The target is an outer membrane protein beta-barrel domain-containing protein from Alcanivoracaceae.

Target sequence: MKKTWLLAVGLALPMIANASGFAGLDYVSSKVEPDRGGSAKPSALQFKLGTWINRTETLGGEVRIGLGLDDDSLGNGTKVEIDRQYGAYFRGQFPNSMPIRPYGLIGVTRVETTHDYRAGGSSSKNYSDLSLGLGADFPVSPKVFLSVEYLRAVDSSGDEVNNLAFGVNGRF

Starting minibinder: DEDDEPEEDVLEMLRELLNIKDNDDDNDKGDEIFDRFMSGFARFFAHYFPPFGGLLAAVLAAAAAA

Structure prediction before any mutation:
């Protein structure tokens, strides 16, 4: 909110347009499992911006920003909603000559949530952790590919956030 | 040090982060891991896309302030 994120994104777009890159939009179902038990599956809309550093597109990186959509309840009646989630990831991927391209991610994710308690009141809970993910890209045209992905965004002290994402991506 | 392979620097950074996560308690090194990763991430892409390095430094500063 207080930094120059908008300026930073504006500067990155021209650089990515000159390199081998992609932009994507995901529907994300986040499974949030707090350490006390229960689970909730709030949803989010996630924007991705990525680049590859080589011509076979096997190594690269990406940044992501997600905004919450639907909340969901834990078993005890507490509602969990995603406010924002964001992160950065190195991406390793099968070569662009393949018809289906599995990939892996290693990076970091920060998830900012609000918990609304049944007795009243709410609190913010923020999670940050090293993240690992696996997915596959399904090219449907020279410039468009679909993606499916599973990311363990947070695994810390019994708290887990695992994201299942379905995306549409454009190459540029 | 500008001669070093940036991929090797990333691998060493990742090794250090895994050690931090494993080293003591699992619960509360997340912010440190996030900050260290973002710094290494920005440095990696500064080698390949120098104007992009400035962008990532700004993102890192914003993430660290949150």
């Amino acid at each position: 909110m207080k930094k120059t994120w908008l300026l930073a994104v504006g500067l990155a777009l021209p650089m990515i347009a000159n390199a081998s890159g992609f932009a994507g939009l995901d529907y994300v179902s986040s499974k949030v499992e707090p350490d006390r038990g229960g689970s909730a599956k709030p949803s989010a809309l996630q924007f991705k911006l990525g680049t590859w550093i080589n011509r076979t597109e096997t190594l690269g990186g990406e940044v992501r920003i997600g905004l919450g959509l639907d909340d969901d309840s834990l078993g005890n009646g507490t509602k969990v909603e995603i406010d924002r989630q964001y992160g950065a990831y190195f991406r390793g991927q099968f070569p662009n000559s393949m018809p289906i391209r599995p990939y892996g991610l290693i990076g970091v994710t920060r998830v900012e949530t609000t918990h609304d308690y049944r007795a009243g009141g709410s609190s913010s809970k923020n999670y940050s952790d090293l993240s690992l993910g696996l997915g596959a890209d399904f090219p449907v045209s020279p410039k468009v590919f679909l993606s499916v992905e599973y990311l363990r965004a947070v695994d810390s002290s019994g708290d887990e956030v695992n994201n299942l994402a379905f995306g549409v991506n454009g190459r540029f | 040090d500008e001669d070093d392979e940036p991929e090797e620097d990333v691998l060493e950074m990742l090794r250090e982060l895994l050690n931090i996560k494993d080293n003591d308690d699992d619960n509360d090194k997340g912010d440190e891991i996030f900050d260290r990763f973002m710094s290494g991430f920005a440095r990696f892409f500064a080698h390949y896309f120098p104007p992009f390095g400035g962008l990532l430094a700004a993102v890192l500063a914003a993430a660290a302030a949150a």

All structures and changes in binding described here are computed predictions, not measurements.

The mutant F37L+V59W is predicted to bind more weakly than the starting design. Phe37, in the binder's second helix, lies across the target's strand residues Ala88, Phe90, Ile106, Gly107 and Val108, while Val59, in its third helix, only grazes target Trp5 and Ala8. Leucine may fill the space over the small alanine and glycine less well than a flat ring does. However, the mutant cannot be placed reliably, and either substitution could be responsible.

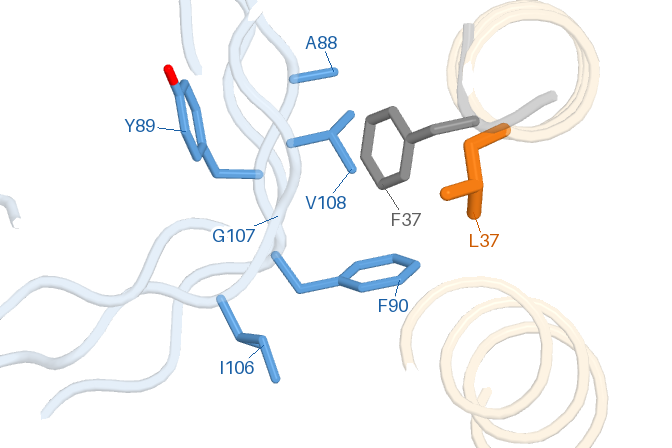
F37L is shown with target Ala88, Phe90, Ile106 and Val108, the old side chain in gray, the new in orange and the target's residues in blue. Here and below, any dashes link polar atoms that lie close in one sampled model; the text counts only contacts that most of the models share.

M38I leaves predicted binding about the same. In the second helix, methionine reaches target Ala88 and Val108, whereas the shorter, branched isoleucine keeps only Val108. New contacts from the first helix to target Ile53, Leu59 and Phe90 may compensate. The starting design is retained.

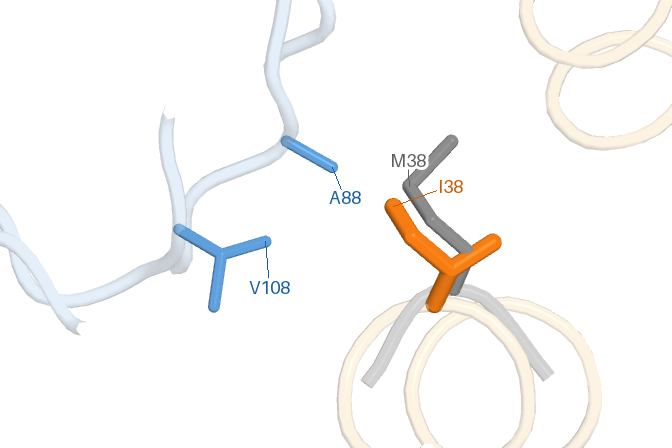
M38I is shown beside target Ala88 and Val108.

With L14F+F37M, the design is far less likely to bind, by the model. Binder Leu14, in the first helix, and Phe37 both meet target Ile106 in the starting design. Enlarging one while removing the other's ring may spoil their shared fit, although no dependable structure of the mutant confirms this.

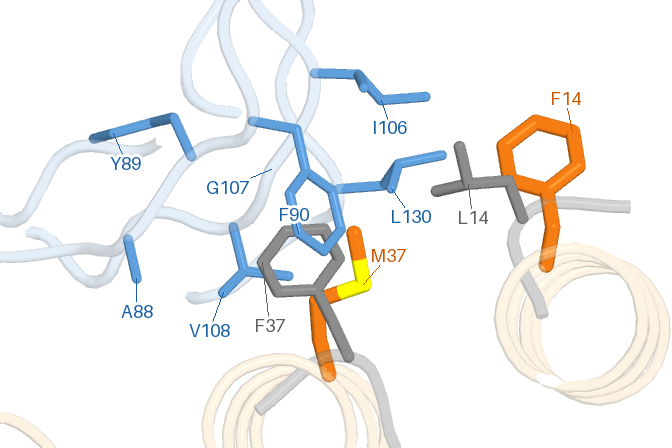
L14F+F37M is shown with target Phe90, Ile106, Val108 and Leu130.

L55V is predicted to bind about as tightly as the starting design and is not kept. Leu55, in the binder's third helix, rests against target Ala8 and Ala12, while the smaller valine merely brushes target Leu49. The original contacts may be dispensable, or offset by gains such as binder Leu17 meeting target Leu130.

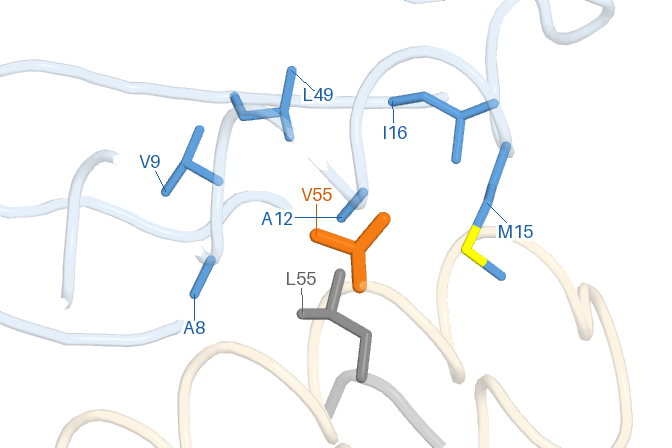
L55V appears among target Ala8, Ala12, Ile16 and Leu49.

I33L makes binding less likely, by the model. Binder Ile33, in the second helix, sits against target Leu130, and the mutant has no well-defined placement. Because the two side chains are alike in size and hydrophobicity, the result suggests that branching close to the backbone matters here.

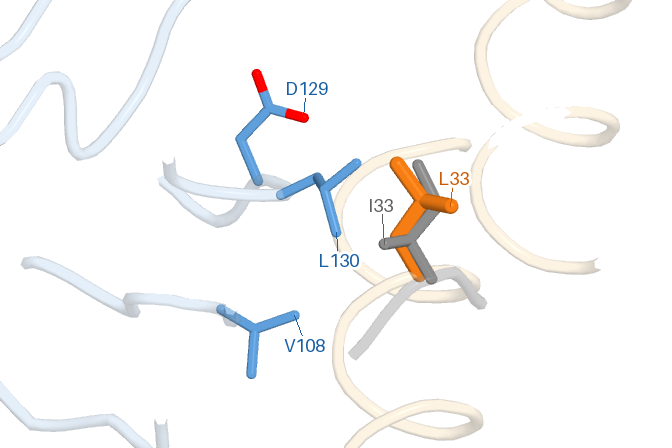
I33L is shown near target Val108, Asp129 and Leu130.

For N27D, predicted binding is essentially unchanged, and asparagine stays. Asn27, in the binder's second helix, touches target Ser157 and hydrogen-bonds through its backbone to target Ser156. Aspartate keeps only a glancing contact with Ser157, so that hydrogen bond appears to contribute little.

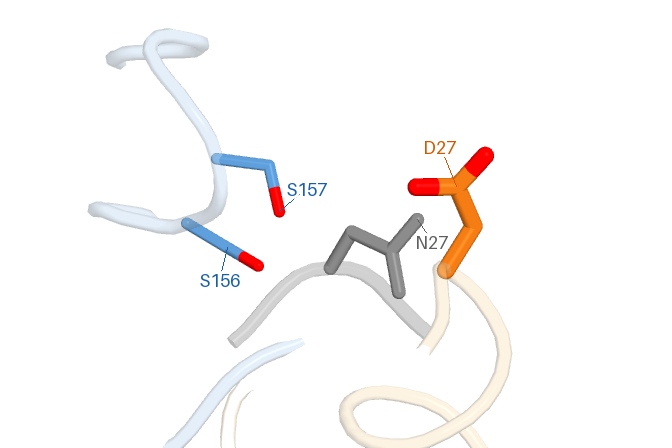
N27D is shown next to target Ser156 and Ser157.

The A66E mutant is about as likely to bind as the starting design, by the model, and is set aside. Neither alanine nor glutamate holds a lasting target contact at the binder's C-terminus. The binder shifts and its Leu17 reaches target Leu130, with no evident benefit.

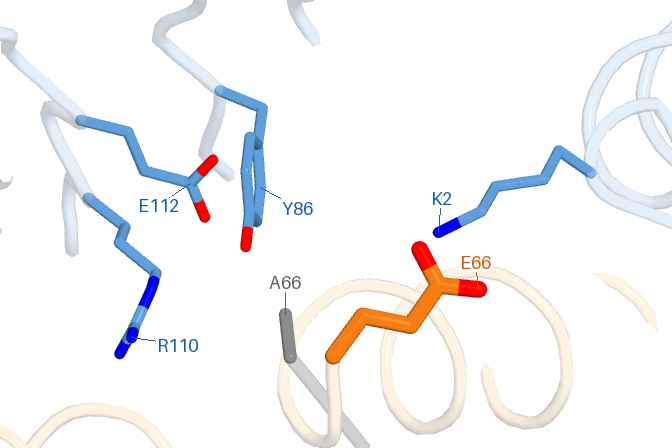
A66E is drawn with target Lys2, Tyr86, Arg110 and Glu112.

Weaker binding is predicted for V10M+F37M. In the starting design, binder Val10 and Phe37 converge on target Phe90 from the first and second helices. Flexible methionines may hold that ring less well than a compact valine and a flat phenylalanine, but the mutant's position is uncertain and the two effects cannot be separated.

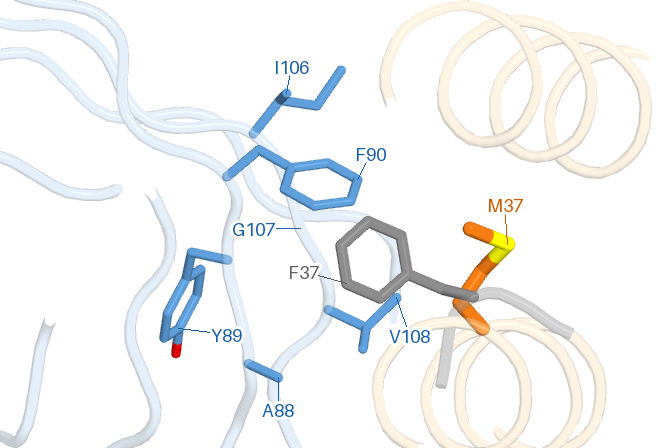
F37M is shown with target Ala88, Phe90, Gly107 and Val108.

N27Q makes no appreciable difference to predicted binding and is not adopted. Like aspartate, glutamine loses the backbone hydrogen bond to target Ser156 and only skims Ser157, while binder Phe49 gains a contact with target Thr51. Position 27 seems tolerant of different polar side chains.

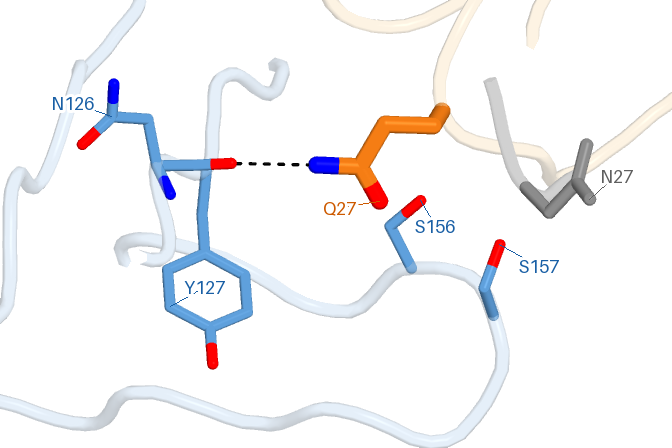
N27Q appears with target Asn126, Tyr127, Ser156 and Ser157.

By the model, K21H+A58M is less likely to bind. Binder Lys21, in the first helix, forms a salt bridge with target Asp129 and a hydrogen bond to the backbone of target Asp155. Binder Ala58, in the third helix, has no regular partner on the target. Histidine is shorter than lysine and mostly uncharged, so loss of the polar anchor is plausible, though there is no reliable mutant structure and A58M may contribute.

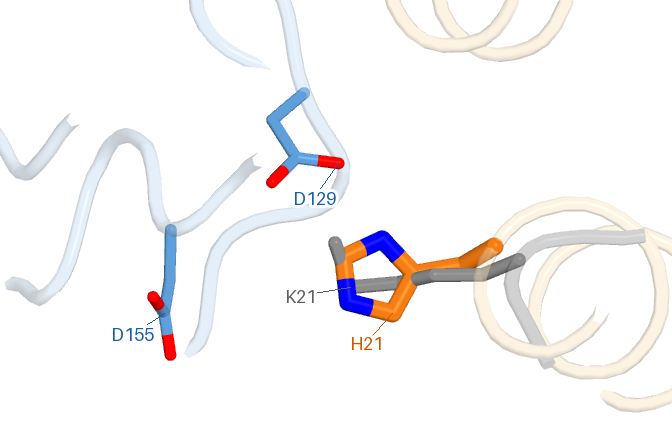
K21H is shown with target Asp129 and Asp155.

F49Q is predicted to bind far more tightly and becomes the best design so far. Phe49, in the loop between the binder's second and third helices, lies against target Ala19 and Ile53, whereas glutamine has no persistent contact in this mutant. The binder shifts, bringing its Pro6 onto target Ile53 and Leu59 and its Val10 onto Leu59. Meanwhile, binder Phe37 leaves target Ile106, and binder Phe45 leaves target Phe90. Removing the bulky ring may let the first helix settle more favorably, which illustrates that a side chain can touch the target without helping overall.

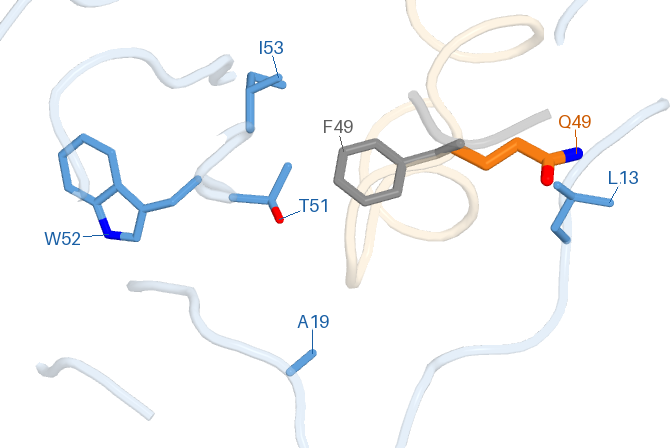
F49Q is shown among target Ala19, Thr51, Trp52 and Ile53.

Added to F49Q, V10W+L60W makes binding far less likely, by the model. Binder Val10 touches target Leu59 and Phe90, but tryptophan keeps only Phe90. In the third helix, binder Leu60 meets target Trp5 and Val63, and its replacement holds neither. The binder moves, and its Pro6 loses target Ile53 and Leu59. One or both indole rings are probably too large for the previous arrangement.

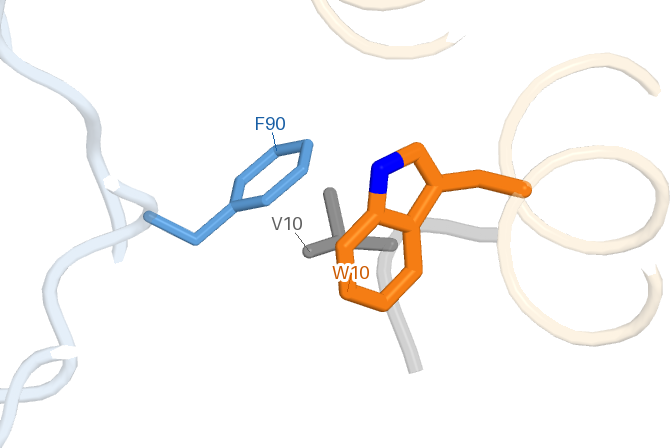
V10W is shown with target Phe90, the old binder superimposed on the new pose.

Tighter binding is predicted for M13I+L56A, which joins F49Q in the best design so far. In the first helix, isoleucine preserves methionine's contact with target Phe90 using a less flexible side chain. In the third, binder Leu56 spans target Leu49, Gly50, Thr51, Glu62 and Val63, while alanine retains only Val63. Some other contacts lapse, but binder Phe37 gains target Tyr89, and binder Phe45 gains target Gly60 and Phe90. Less bulk at position 56 may help these rings seat, although neither substitution is tested alone.

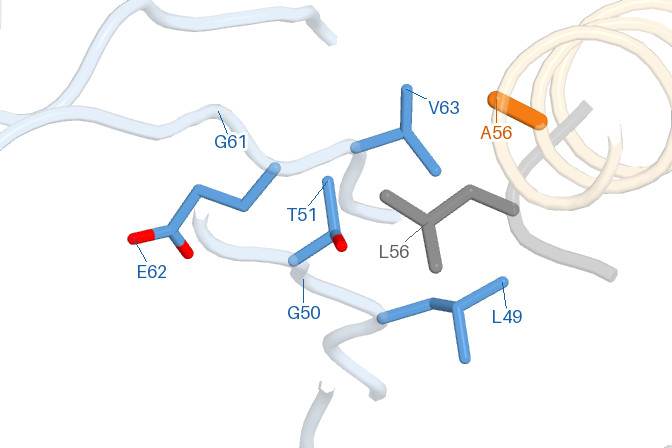
L56A is drawn with target Leu49, Gly50, Thr51, Glu62 and Val63.

The F37Y+A63T mutant is predicted to bind far more weakly than the best design so far. Binder Phe37 covers a largely nonpolar patch around target Ala88, Phe90 and Val108, and binder Ala63, in the third helix, fits against target Ile65 and Tyr86. Each substitution adds bulk and a hydroxyl group, which is costly to bury without a partner. This remains an inference, since the mutant finds no convincing position.

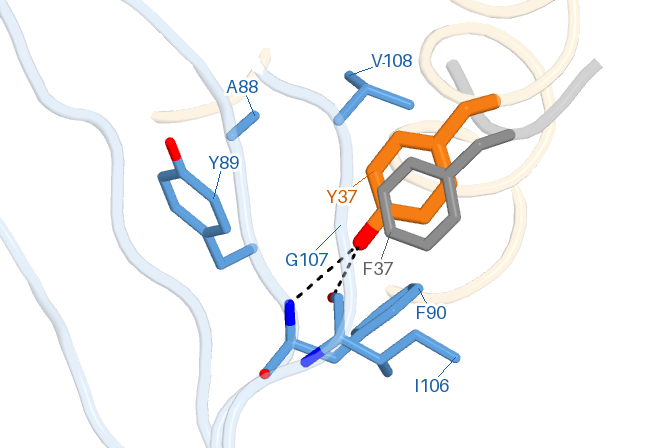
F37Y appears with target Ala88, Tyr89, Phe90, Gly107 and Val108.

F34T+F44M leaves the design much less likely to bind, by the model. Both rings belong to the binder's second helix: Phe34 lies over target Tyr86, Val108, Thr109, Arg110 and Ser128, and Phe44 meets target Ile53 and Phe90. The new contacts cannot be assigned with confidence, but losing broad aromatic surface at either or both sites is a likely cause.

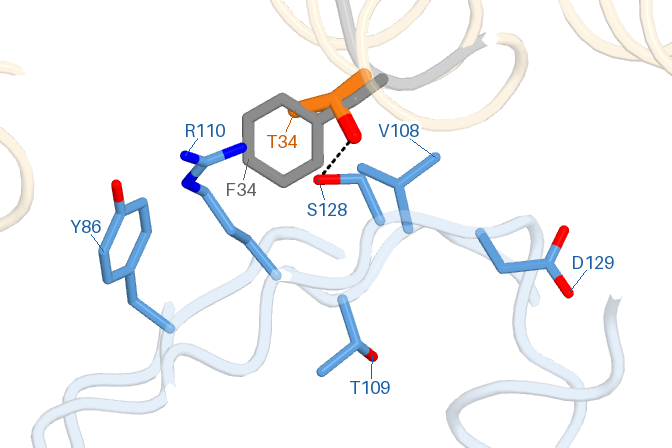
F34T is shown with target Tyr86, Val108, Arg110 and Ser128.

With L14I+L18I, the binder is predicted to bind more tightly, and both substitutions are carried forward. These first-helix positions keep their partners, with residue 14 against target Ile106 and residue 18 just reaching target Leu130. The contacts do not explain the gain.

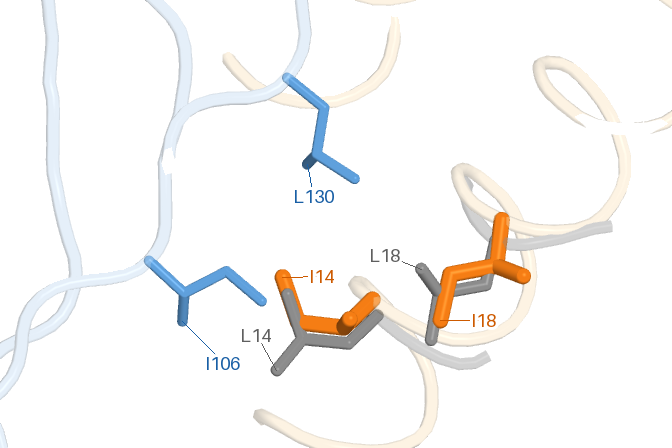
L14I+L18I is shown beside target Ile106 and Leu130.

Much weaker binding is predicted for Q49G+L60F. In the best design so far, binder Gln49 has come to touch target Thr51 and Ile53 and to hydrogen-bond to the backbone of target Trp52. Glycine loses all of this and may loosen the loop. At binder position 60, phenylalanine keeps leucine's contact with target Val63 and adds Tyr86, Gly87 and Ala88, but binder Met38 and Ala63 lose target Gly87 and Tyr86, respectively. The ring may simply displace its neighbors, though either substitution could account for the decline.

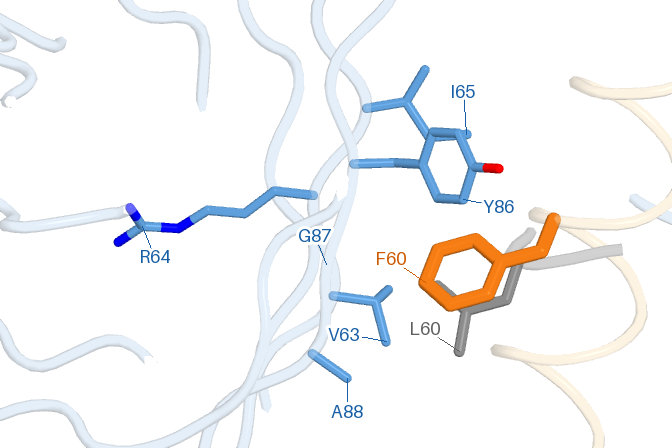
L60F is drawn with target Val63, Tyr86, Gly87 and Ala88.

The best design overall carries M13I+L14I+L18I+F49Q+L56A. It is predicted to bind far more tightly than the starting design, and its interface is modelled with confidence.

Final sequence: DEDDEPEEDVLEIIRELINIKDNDDDNDKGDEIFDRFMSGFARFFAHYQPPFGGLAAAVLAAAAAA

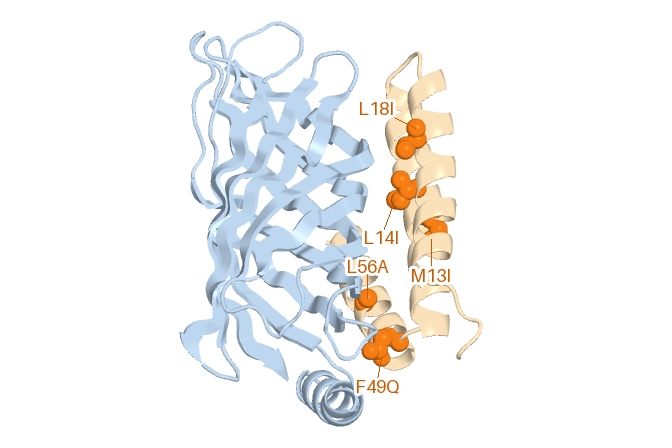
The final complex is shown with the target in pale blue, the binder in pale orange and the side chains that differ from the start as orange spheres.

For this target, the predictions favor a binder that lays an aromatic helix face across the nonpolar surface of the strands. Binder Phe34, Phe37, Phe41, Phe44 and Phe45 form that face, covering target Ile53, Val63, Tyr86, Ala88, Phe90 and Val108. Every mutant that replaces Phe34, Phe37 or Phe44 fares worse, although none changes a ring alone. Alongside the rings, the model prefers compact, branched side chains: binder Val10 and Ile13 at target Phe90, binder Ile14 at target Ile106, and binder Ile33 at target Leu130.

At the polar edge, the predictions favor keeping the salt bridge from binder Lys21 to target Asp129. The one from binder Asp31 to target Arg110 also persists, though it is untested. Glutamine is strongly preferred to phenylalanine at binder position 49, and modest side chains at 56, 60 and 63 suit the surface around target Val63 and Ile65. Binder positions 27, 38, 55 and 66 tolerate the substitutions tried. With the caution due to paired substitutions, the predictions argue against large aromatics at binder positions 10, 14, 59 and 60, hydroxyl groups at 37 and 63, and glycine at 49.